Engineer: The target is a low molecular weight phosphatase family protein from a Planctomycetota bacterium: MEHGLDSTTRTVLFLCTGNYYRSRFAEHYFNALAAAAGLAWRALSRGLRLSPNNPGPISRQTVRWLGERGIVSAEPSRFPMPVGESDLHTADLVVALKETEHRPLLETLFARYADRVHYWCIHDQDCATPEEALPALAGRIEELIRDLAAGRSTPGHRA

The starting minibinder is: SIIAELLEAIKDFEPDEQEVAIDFLEKNPKNGRSYVDHIKLFGHDPERRAKIIDSLREYRAQQ

Modelled complex:
Amino acid sequence: MEHGLDSTTRTVLFLCTGNYYRSRFAEHYFNALAAAAGLAWRALSRGLRLSPNNPGPISRQTVRWLGERGIVSAEPSRFPMPVGESDLHTADLVVALKETEHRPLLETLFARYADRVHYWCIHDQDCATPEEALPALAGRIEELIRDLAAGRSTPGHRA
Amino acid sequence: SIIAELLEAIKDFEPDEQEVAIDFLEKNPKNGRSYVDHIKLFGHDPERRAKIIDSLREYRAQQ
């Protein structure tokens, strides 16, 4: 039957470590842009290792930057969620936001998926200020949206 | 049920902490799973519990 071809919205899963800051920004920014472009894609986000130092629900930095772009988070009370194997299996595209941080975690937790994930290089606050990291992340999301709208699923190849 | 899971997870919290925790779930039922799982994961440790409760109080104050 062709039912899934006619109505299936495809999914991108954004991963960071804590699902409190970077991947939450990516999820909501992607969804806002995909909706504006009429793109049949939706983002979800999960964390590879949740942190007790991120009490939740979402980073104020993420909320502030979404608000500066006119985006209200659809789930302001959602706490960080851990990634499960079902999430990795179901998503049409999986993006981990910083390879040096996230590949070792994926190799440990989900070895058979580690080489199928697309890895970006978006620094956390340990290496870059939000004023440096979030413009880079926003730019990569915009590039991804353009690629998907053109029927490609290849992320940008330049650093 | 999700409320039953919360009540079990917070049974050793102070009464004022329990009130805050229950209030959050009642006002945010659609996100209850992620919230209750977070309490289960980190709420057993008093220092982590205090941070969670502070964040819930702050969230409520902004509503």

Analyst: All structures and binding changes here are computed predictions, with nothing measured in the lab.

Engineer: What does Tyr59→Arg do, in the binder's fourth helix?

Analyst: It ranks worse, so the starting design remains the reference. Arginine keeps tyrosine's contacts with target Pro57 and Ser77 and adds a hydrogen bond to the Pro76 backbone, but binder Leu56 loses touch with target Phe79. A flat ring may suit this surface better than a flexible, charged chain.

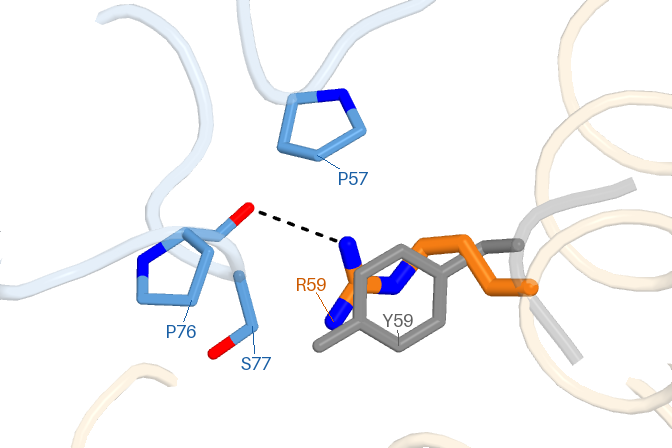
Tyr59→Arg beside Pro57, Pro76 and Ser77, with the old side chain gray, the new one orange and target residues blue. The close-ups each come from a single predicted structure, whose polar contacts are dashed; some don't hold up in repeat predictions, and the text doesn't count them.

Engineer: What about His38→Tyr/Leu56→Thr, in the third and fourth helices?

Analyst: Predicted affinity rises sharply, and this becomes the reference. Histidine touched target Phe79 and hydrogen-bonded to the Pro55 backbone. Tyrosine lies against target Leu50, Phe79 and Pro80 and bonds to the Ser51 backbone, plausibly covering that nonpolar patch better. Thr56 only grazes Phe79, where leucine made firm contact, and binder Ser55 gains a bond to the target's Asn54 backbone. This trial cannot divide the credit between the mutations.

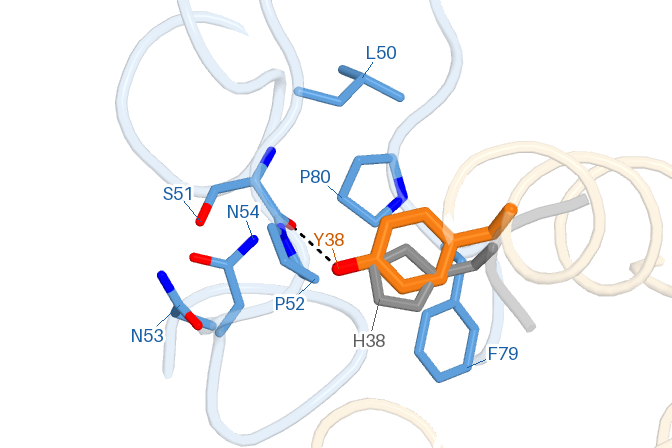
His38→Tyr among target Leu50, Ser51, Phe79 and Pro80.

Engineer: And Tyr35→Phe, in the third helix?

Analyst: It scores below the reference and is dropped. Both rings rest against target Phe79, so the contacts don't explain why removing the hydroxyl matters.

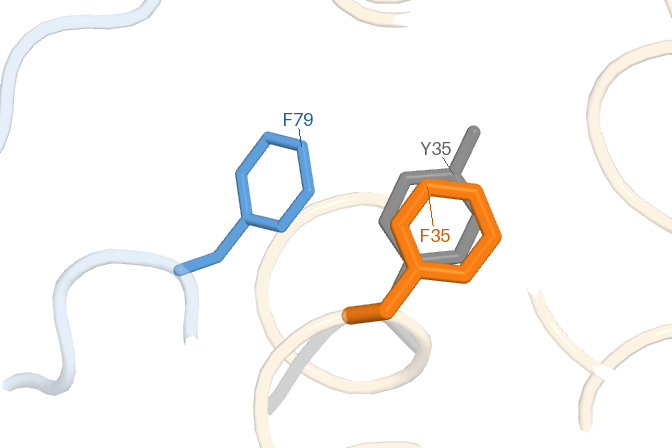
Tyr35→Phe next to target Phe79.

Engineer: How does Phe42→Asn fare, further along that helix?

Analyst: It ranks far worse. Phenylalanine covers target Leu50, Ser51 and Pro52, while the small, polar asparagine only brushes Pro52. Binder Lys51, Ser55 and Tyr59 also lose contacts, suggesting that the ring helps seat the neighboring helix too.

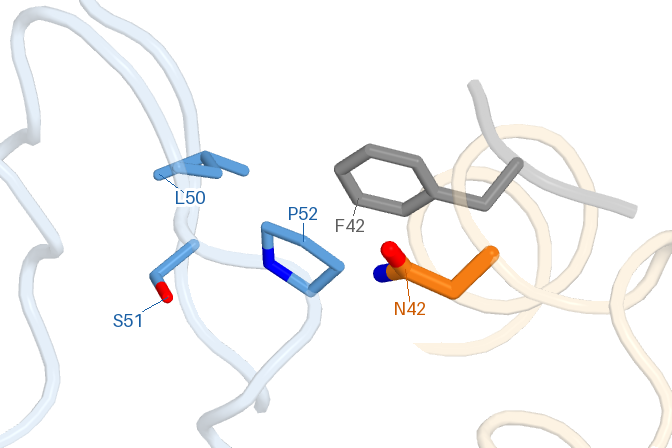
Phe42→Asn facing target Leu50, Ser51 and Pro52.

Engineer: What happens with Phe24→Leu, in the second helix?

Analyst: Predicted affinity falls steeply. Leucine still reaches target Phe79 but no longer Ser77, and binder Asn28 and Asn31 both lose their hydrogen bonds to that serine. New contacts from the fourth helix to target Pro52 and Gly56 don't compensate. The larger ring probably keeps the binder aligned around Ser77.

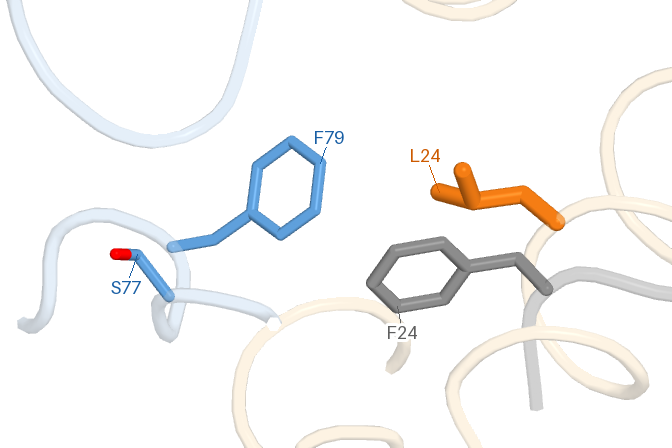
Phe24→Leu near target Ser77 and Phe79.

Engineer: What comes of Phe42→Asp/Glu58→Gln?

Analyst: The pair is computed to be highly unfavorable, with no reliable binding pose. It replaces the ring over target Leu50 and Pro52 with a charge, and removes the charge behind Glu58's salt bridge to target Arg60. The asparagine result makes position 42 the likelier cause, though neither mutation is isolated.

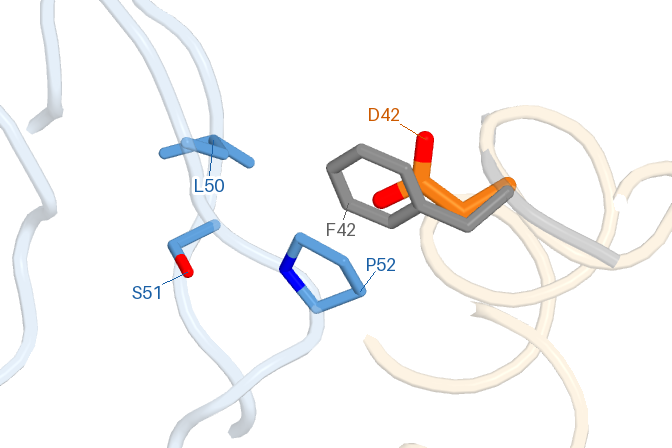
Phe42→Asp by target Leu50, Ser51 and Pro52, with the variant laid onto the earlier pose.

Engineer: And Asn28→Lys/Arg48→Glu, in a binder loop and the fourth helix?

Analyst: This scores far below the reference, and the model cannot place the binder with confidence. In the reference, Asn28 hydrogen-bonds to target Ser77 and Arg48 leans on Pro52. Lysine may be too long for the first role, and glutamate offers less nonpolar surface for the second.

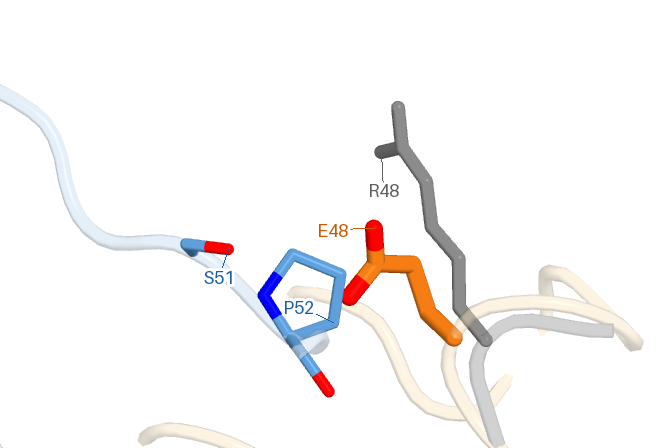
Arg48→Glu near target Ser51 and Pro52, with the variant laid onto the earlier pose.

Engineer: What does Ser55→Glu do, in the fourth helix?

Analyst: It is expected to reduce affinity greatly. Serine touches target Pro55 and hydrogen-bonds to the backbone of Asn54 and Gly56. Glutamate keeps only the proline contact, which binder Tyr38 now also makes. A long, charged side chain probably fits poorly so close to the target's backbone.

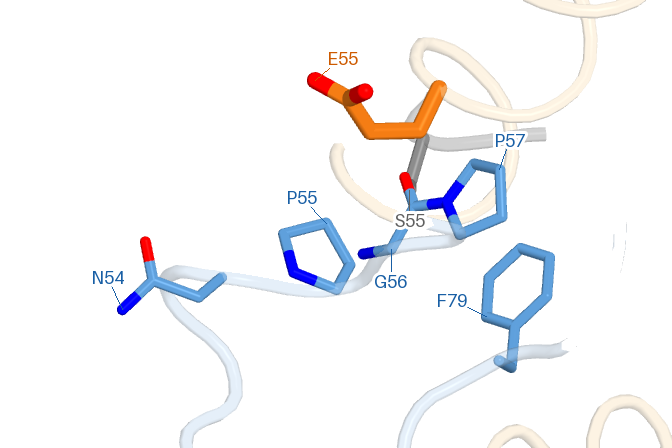
Ser55→Glu against target Asn54, Pro55 and Gly56.

Engineer: How about Ser34→Ile/Phe42→Leu, both in the third helix?

Analyst: They rank far worse, and no dependable pose emerges. Ser34 hydrogen-bonds to the target's Phe79 backbone and touches Met81, and isoleucine's side chain cannot form that bond. Leucine keeps position 42 nonpolar but lacks the broad ring that covered target Leu50 through Pro52. Either change could be responsible.

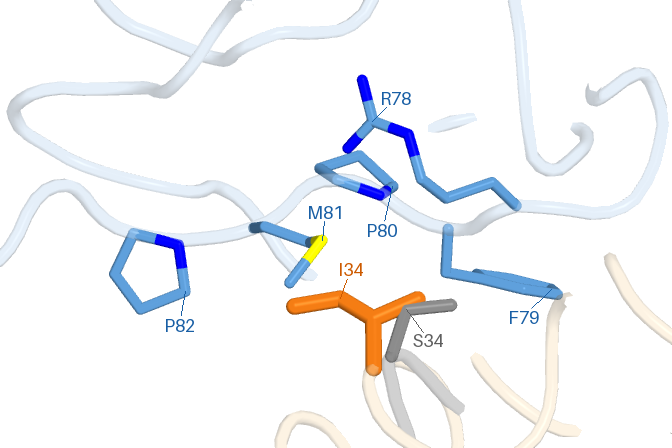
Ser34→Ile beside target Phe79 and Met81, with the variant laid onto the earlier pose.

Engineer: What is the result of Asn31→Asp/Tyr35→Glu/Tyr38→Leu?

Analyst: Predicted affinity drops heavily, and the binder's placement is uncertain. The mutations remove two rings that met target Phe79 and put a charge on the loop residue that bonded to Ser77. Losing aromatic cover while adding acids is a plausible cause, but the effects can't be separated.

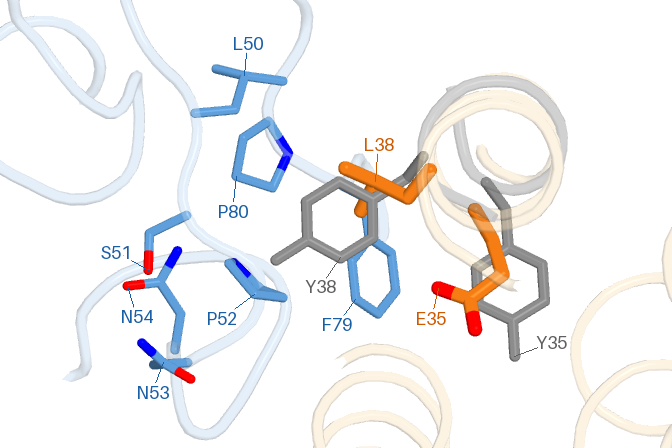
Tyr38→Leu and Tyr35→Glu around target Leu50, Phe79 and Pro80, with the variant laid onto the earlier pose.

Engineer: And Ser34→Trp/Tyr35→Ile/Tyr59→Asn?

Analyst: Together they are computed to be strongly unfavorable, without a trustworthy pose. Bulky tryptophan replaces the serine that bonded to the target's Phe79 backbone, and the rings against target Phe79 and Pro57 are gone. Crowding and lost contact may both contribute.

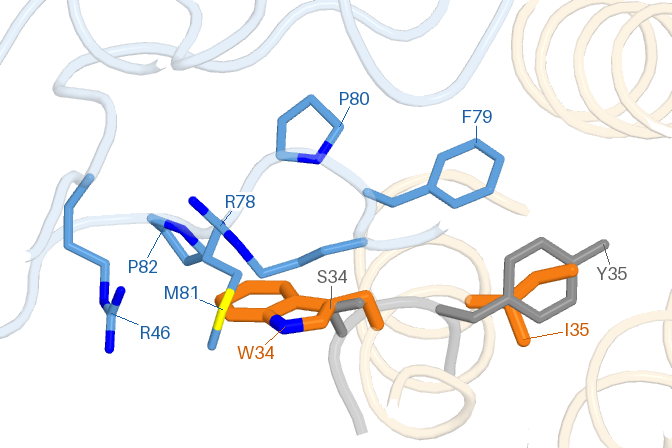
Ser34→Trp and Tyr35→Ile near target Phe79, Pro80 and Met81, with the variant laid onto the earlier pose.

Engineer: What about Ser55→Ala?

Analyst: It ranks better and becomes the reference. Alanine keeps the contact with target Pro55 while giving up serine's bonds to the Asn54 and Gly56 backbone. Those bonds may not have repaid the cost of taking a hydroxyl out of water, and alanine also favors helices. Alongside the glutamate result, this suggests that small size matters more here than hydrogen bonding.

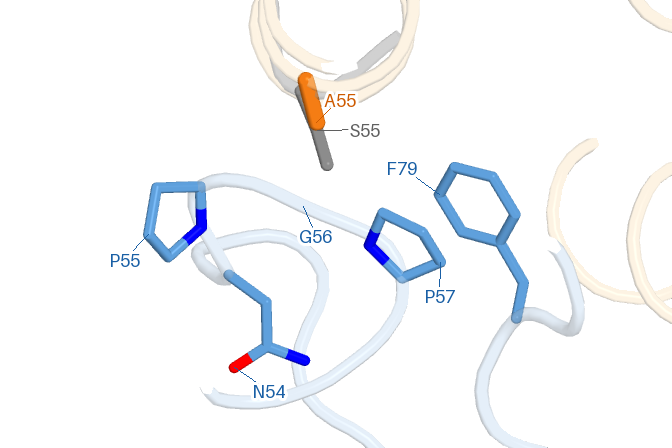
Ser55→Ala against target Asn54, Pro55 and Gly56.

Engineer: How does Tyr35→Met/Tyr38→His/Arg48→Phe compare?

Analyst: It scores below the reference and is set aside. Met35 still meets target Phe79, and Phe48 still meets Pro52. His38 touches more of the target but trades tyrosine's bond to the Ser51 backbone for one to Asn54. Binder Lys51 shifts toward target Pro55, and Tyr59 leaves Pro57. The rearrangement may be the cost, with no single mutation clearly to blame.

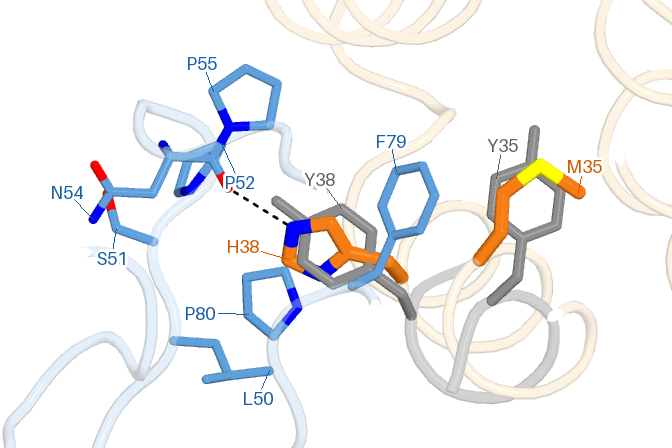
Tyr38→His and Tyr35→Met among target Ser51, Asn54, Phe79 and Pro80.

Engineer: What follows from Phe42→Ile/Lys51→Arg/Ala55→Pro?

Analyst: A large fall in predicted affinity. Ile42 keeps only target Pro52 of the ring's partners, and Arg51 trades lysine's hydrogen bond to target Asn53 for contact with Pro55. The binder's new proline meets target Phe79 instead of Pro55 and may distort its own helix. Binder Tyr38 gains contacts, but Asn28 and Tyr59 slip away from target Ser77.

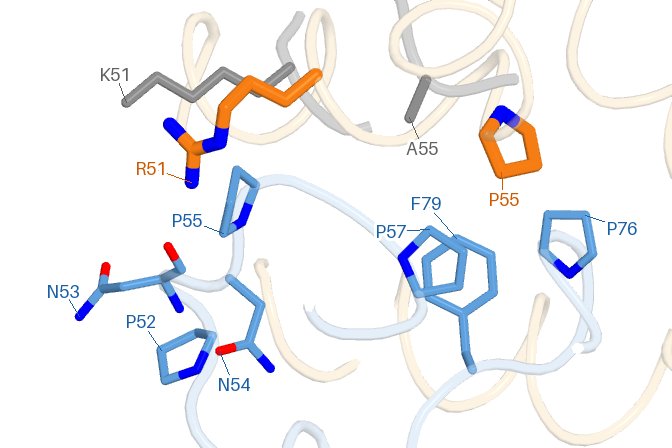
Lys51→Arg and Ala55→Pro near target Asn53, Pro55 and Phe79, with the old binder laid onto the new pose.

Engineer: What if position 56 reverts, with Thr56→Leu?

Analyst: It ranks worse, so threonine stays. Leucine restores firm contact with target Phe79, and binder Phe24 and Tyr38 gain contacts, while Lys51 sits less closely against target Asn53. Despite the added contacts, the smaller residue may let the helix settle better. This suggests that Thr56 contributed to the earlier paired gain.

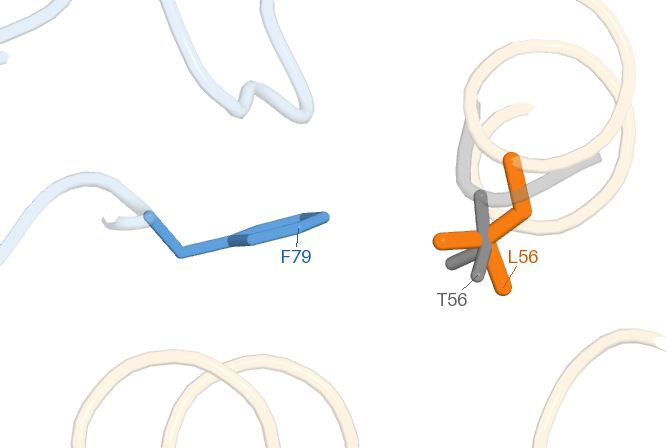
Thr56→Leu next to target Phe79.

Engineer: And Lys30→Arg, in the binder's loop?

Analyst: Predicted affinity is essentially unchanged, and the reference keeps lysine. Neither residue contacts the target consistently, and the charge is the same.

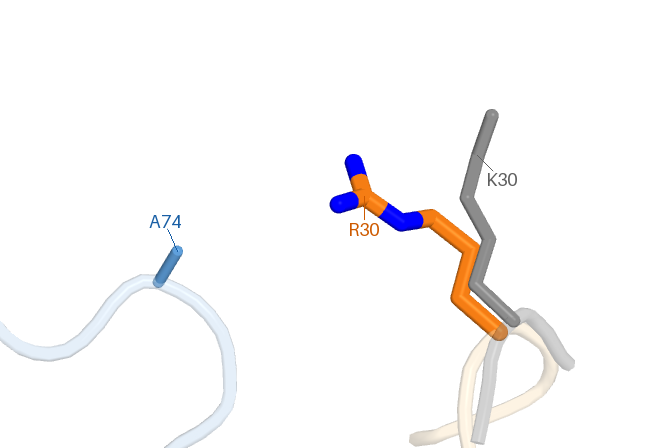
Lys30→Arg shown with target Ala74.

Engineer: What does Glu58→Asp do?

Analyst: It ranks about level, so glutamate stays. Both acids merely skim target Pro55 here. The salt bridge to target Arg60 appears in only some models, so it is probably peripheral.

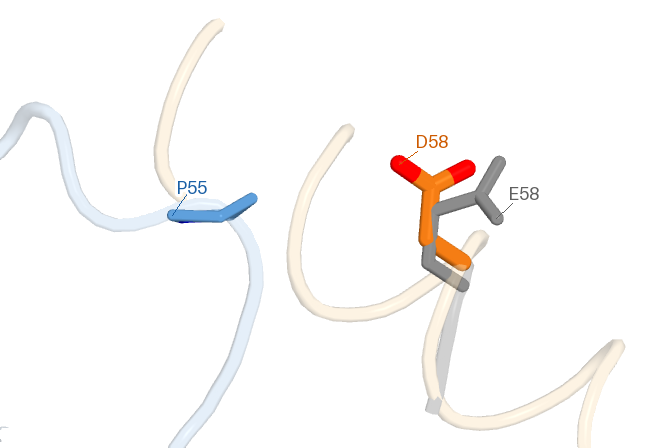
Glu58→Asp near target Pro55.

Engineer: How does Asn28→Lys fare alone?

Analyst: It is expected to reduce affinity sharply. Lysine still touches target Ser77 but loses the hydrogen bond, which seems to need asparagine's short amide. This mutation could account for the earlier result with Arg48→Glu, leaving that glutamate's effect unknown.

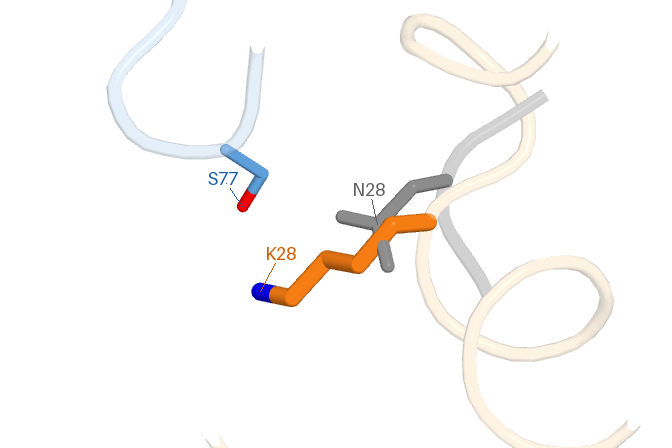
Asn28→Lys beside target Ser77.

Engineer: And Lys30→Arg/Asn31→Ser/Arg48→Tyr?

Analyst: The combination is expected to enhance affinity and becomes the reference. Ser31 keeps asparagine's hydrogen bond to target Ser77 and adds bonds to the Ser77 and Arg78 backbone, perhaps because it is short enough to sit closer. Tyr48 takes over arginine's contact with target Pro52, and rings often suit prolines. Arg30 has no lasting target contact and was neutral alone, so the gain probably comes from Ser31, Tyr48 or both.

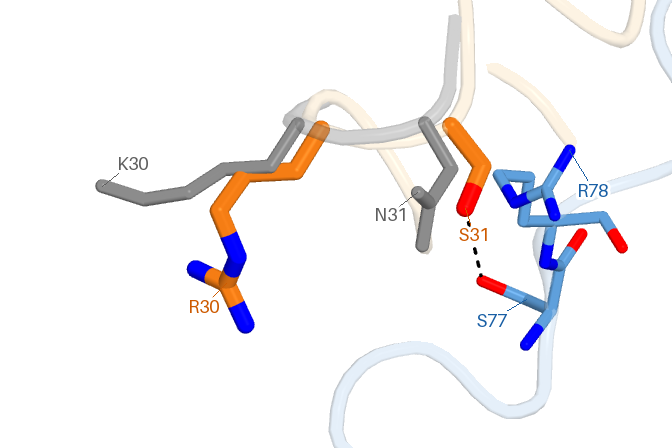
Asn31→Ser and Lys30→Arg with target Ser77 and Arg78.

Engineer: Which design ranks best overall?

Analyst: That last one, carrying Lys30→Arg/Asn31→Ser/His38→Tyr/Arg48→Tyr/Ser55→Ala/Leu56→Thr. It ranks far above the start, with a confidently predicted interface: SIIAELLEAIKDFEPDEQEVAIDFLEKNPRSGRSYVDYIKLFGHDPEYRAKIIDATREYRAQQ

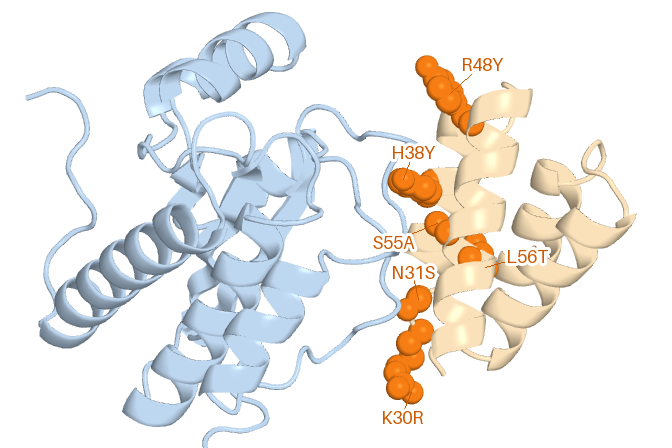
The whole final complex, with the target pale blue, the binder pale orange and side chains that differ from the start as orange spheres.

Engineer: What does this target want from a binder?

Analyst: The predictions favor aromatic rings spread over two target loops. Binder Phe24, Tyr35 and Tyr38 gather around target Phe79, Phe42 covers Leu50 through Pro52, and Tyr59 meets Pro57 and Ser77. Single substitutions most strongly support the two phenylalanines.

They also favor short polar side chains along the target's Ser77 to Phe79 stretch: binder Asn28, Ser31 and Ser34. The fourth helix does best with a small alanine at 55 and threonine rather than leucine at 56, while Lys51 bonds to target Asn53. Support for Ser31, Ser34, Tyr38, Tyr48 and Lys51 comes only from combined mutations. Binder positions 30 and 58 tolerate swaps that keep their charge.

The predictions argue against shrinking the rings at 24 and 42, dropping the hydroxyl at 35, or placing long, charged side chains at 28, 55 or 59. An extra contact or hydrogen bond does not by itself raise predicted affinity.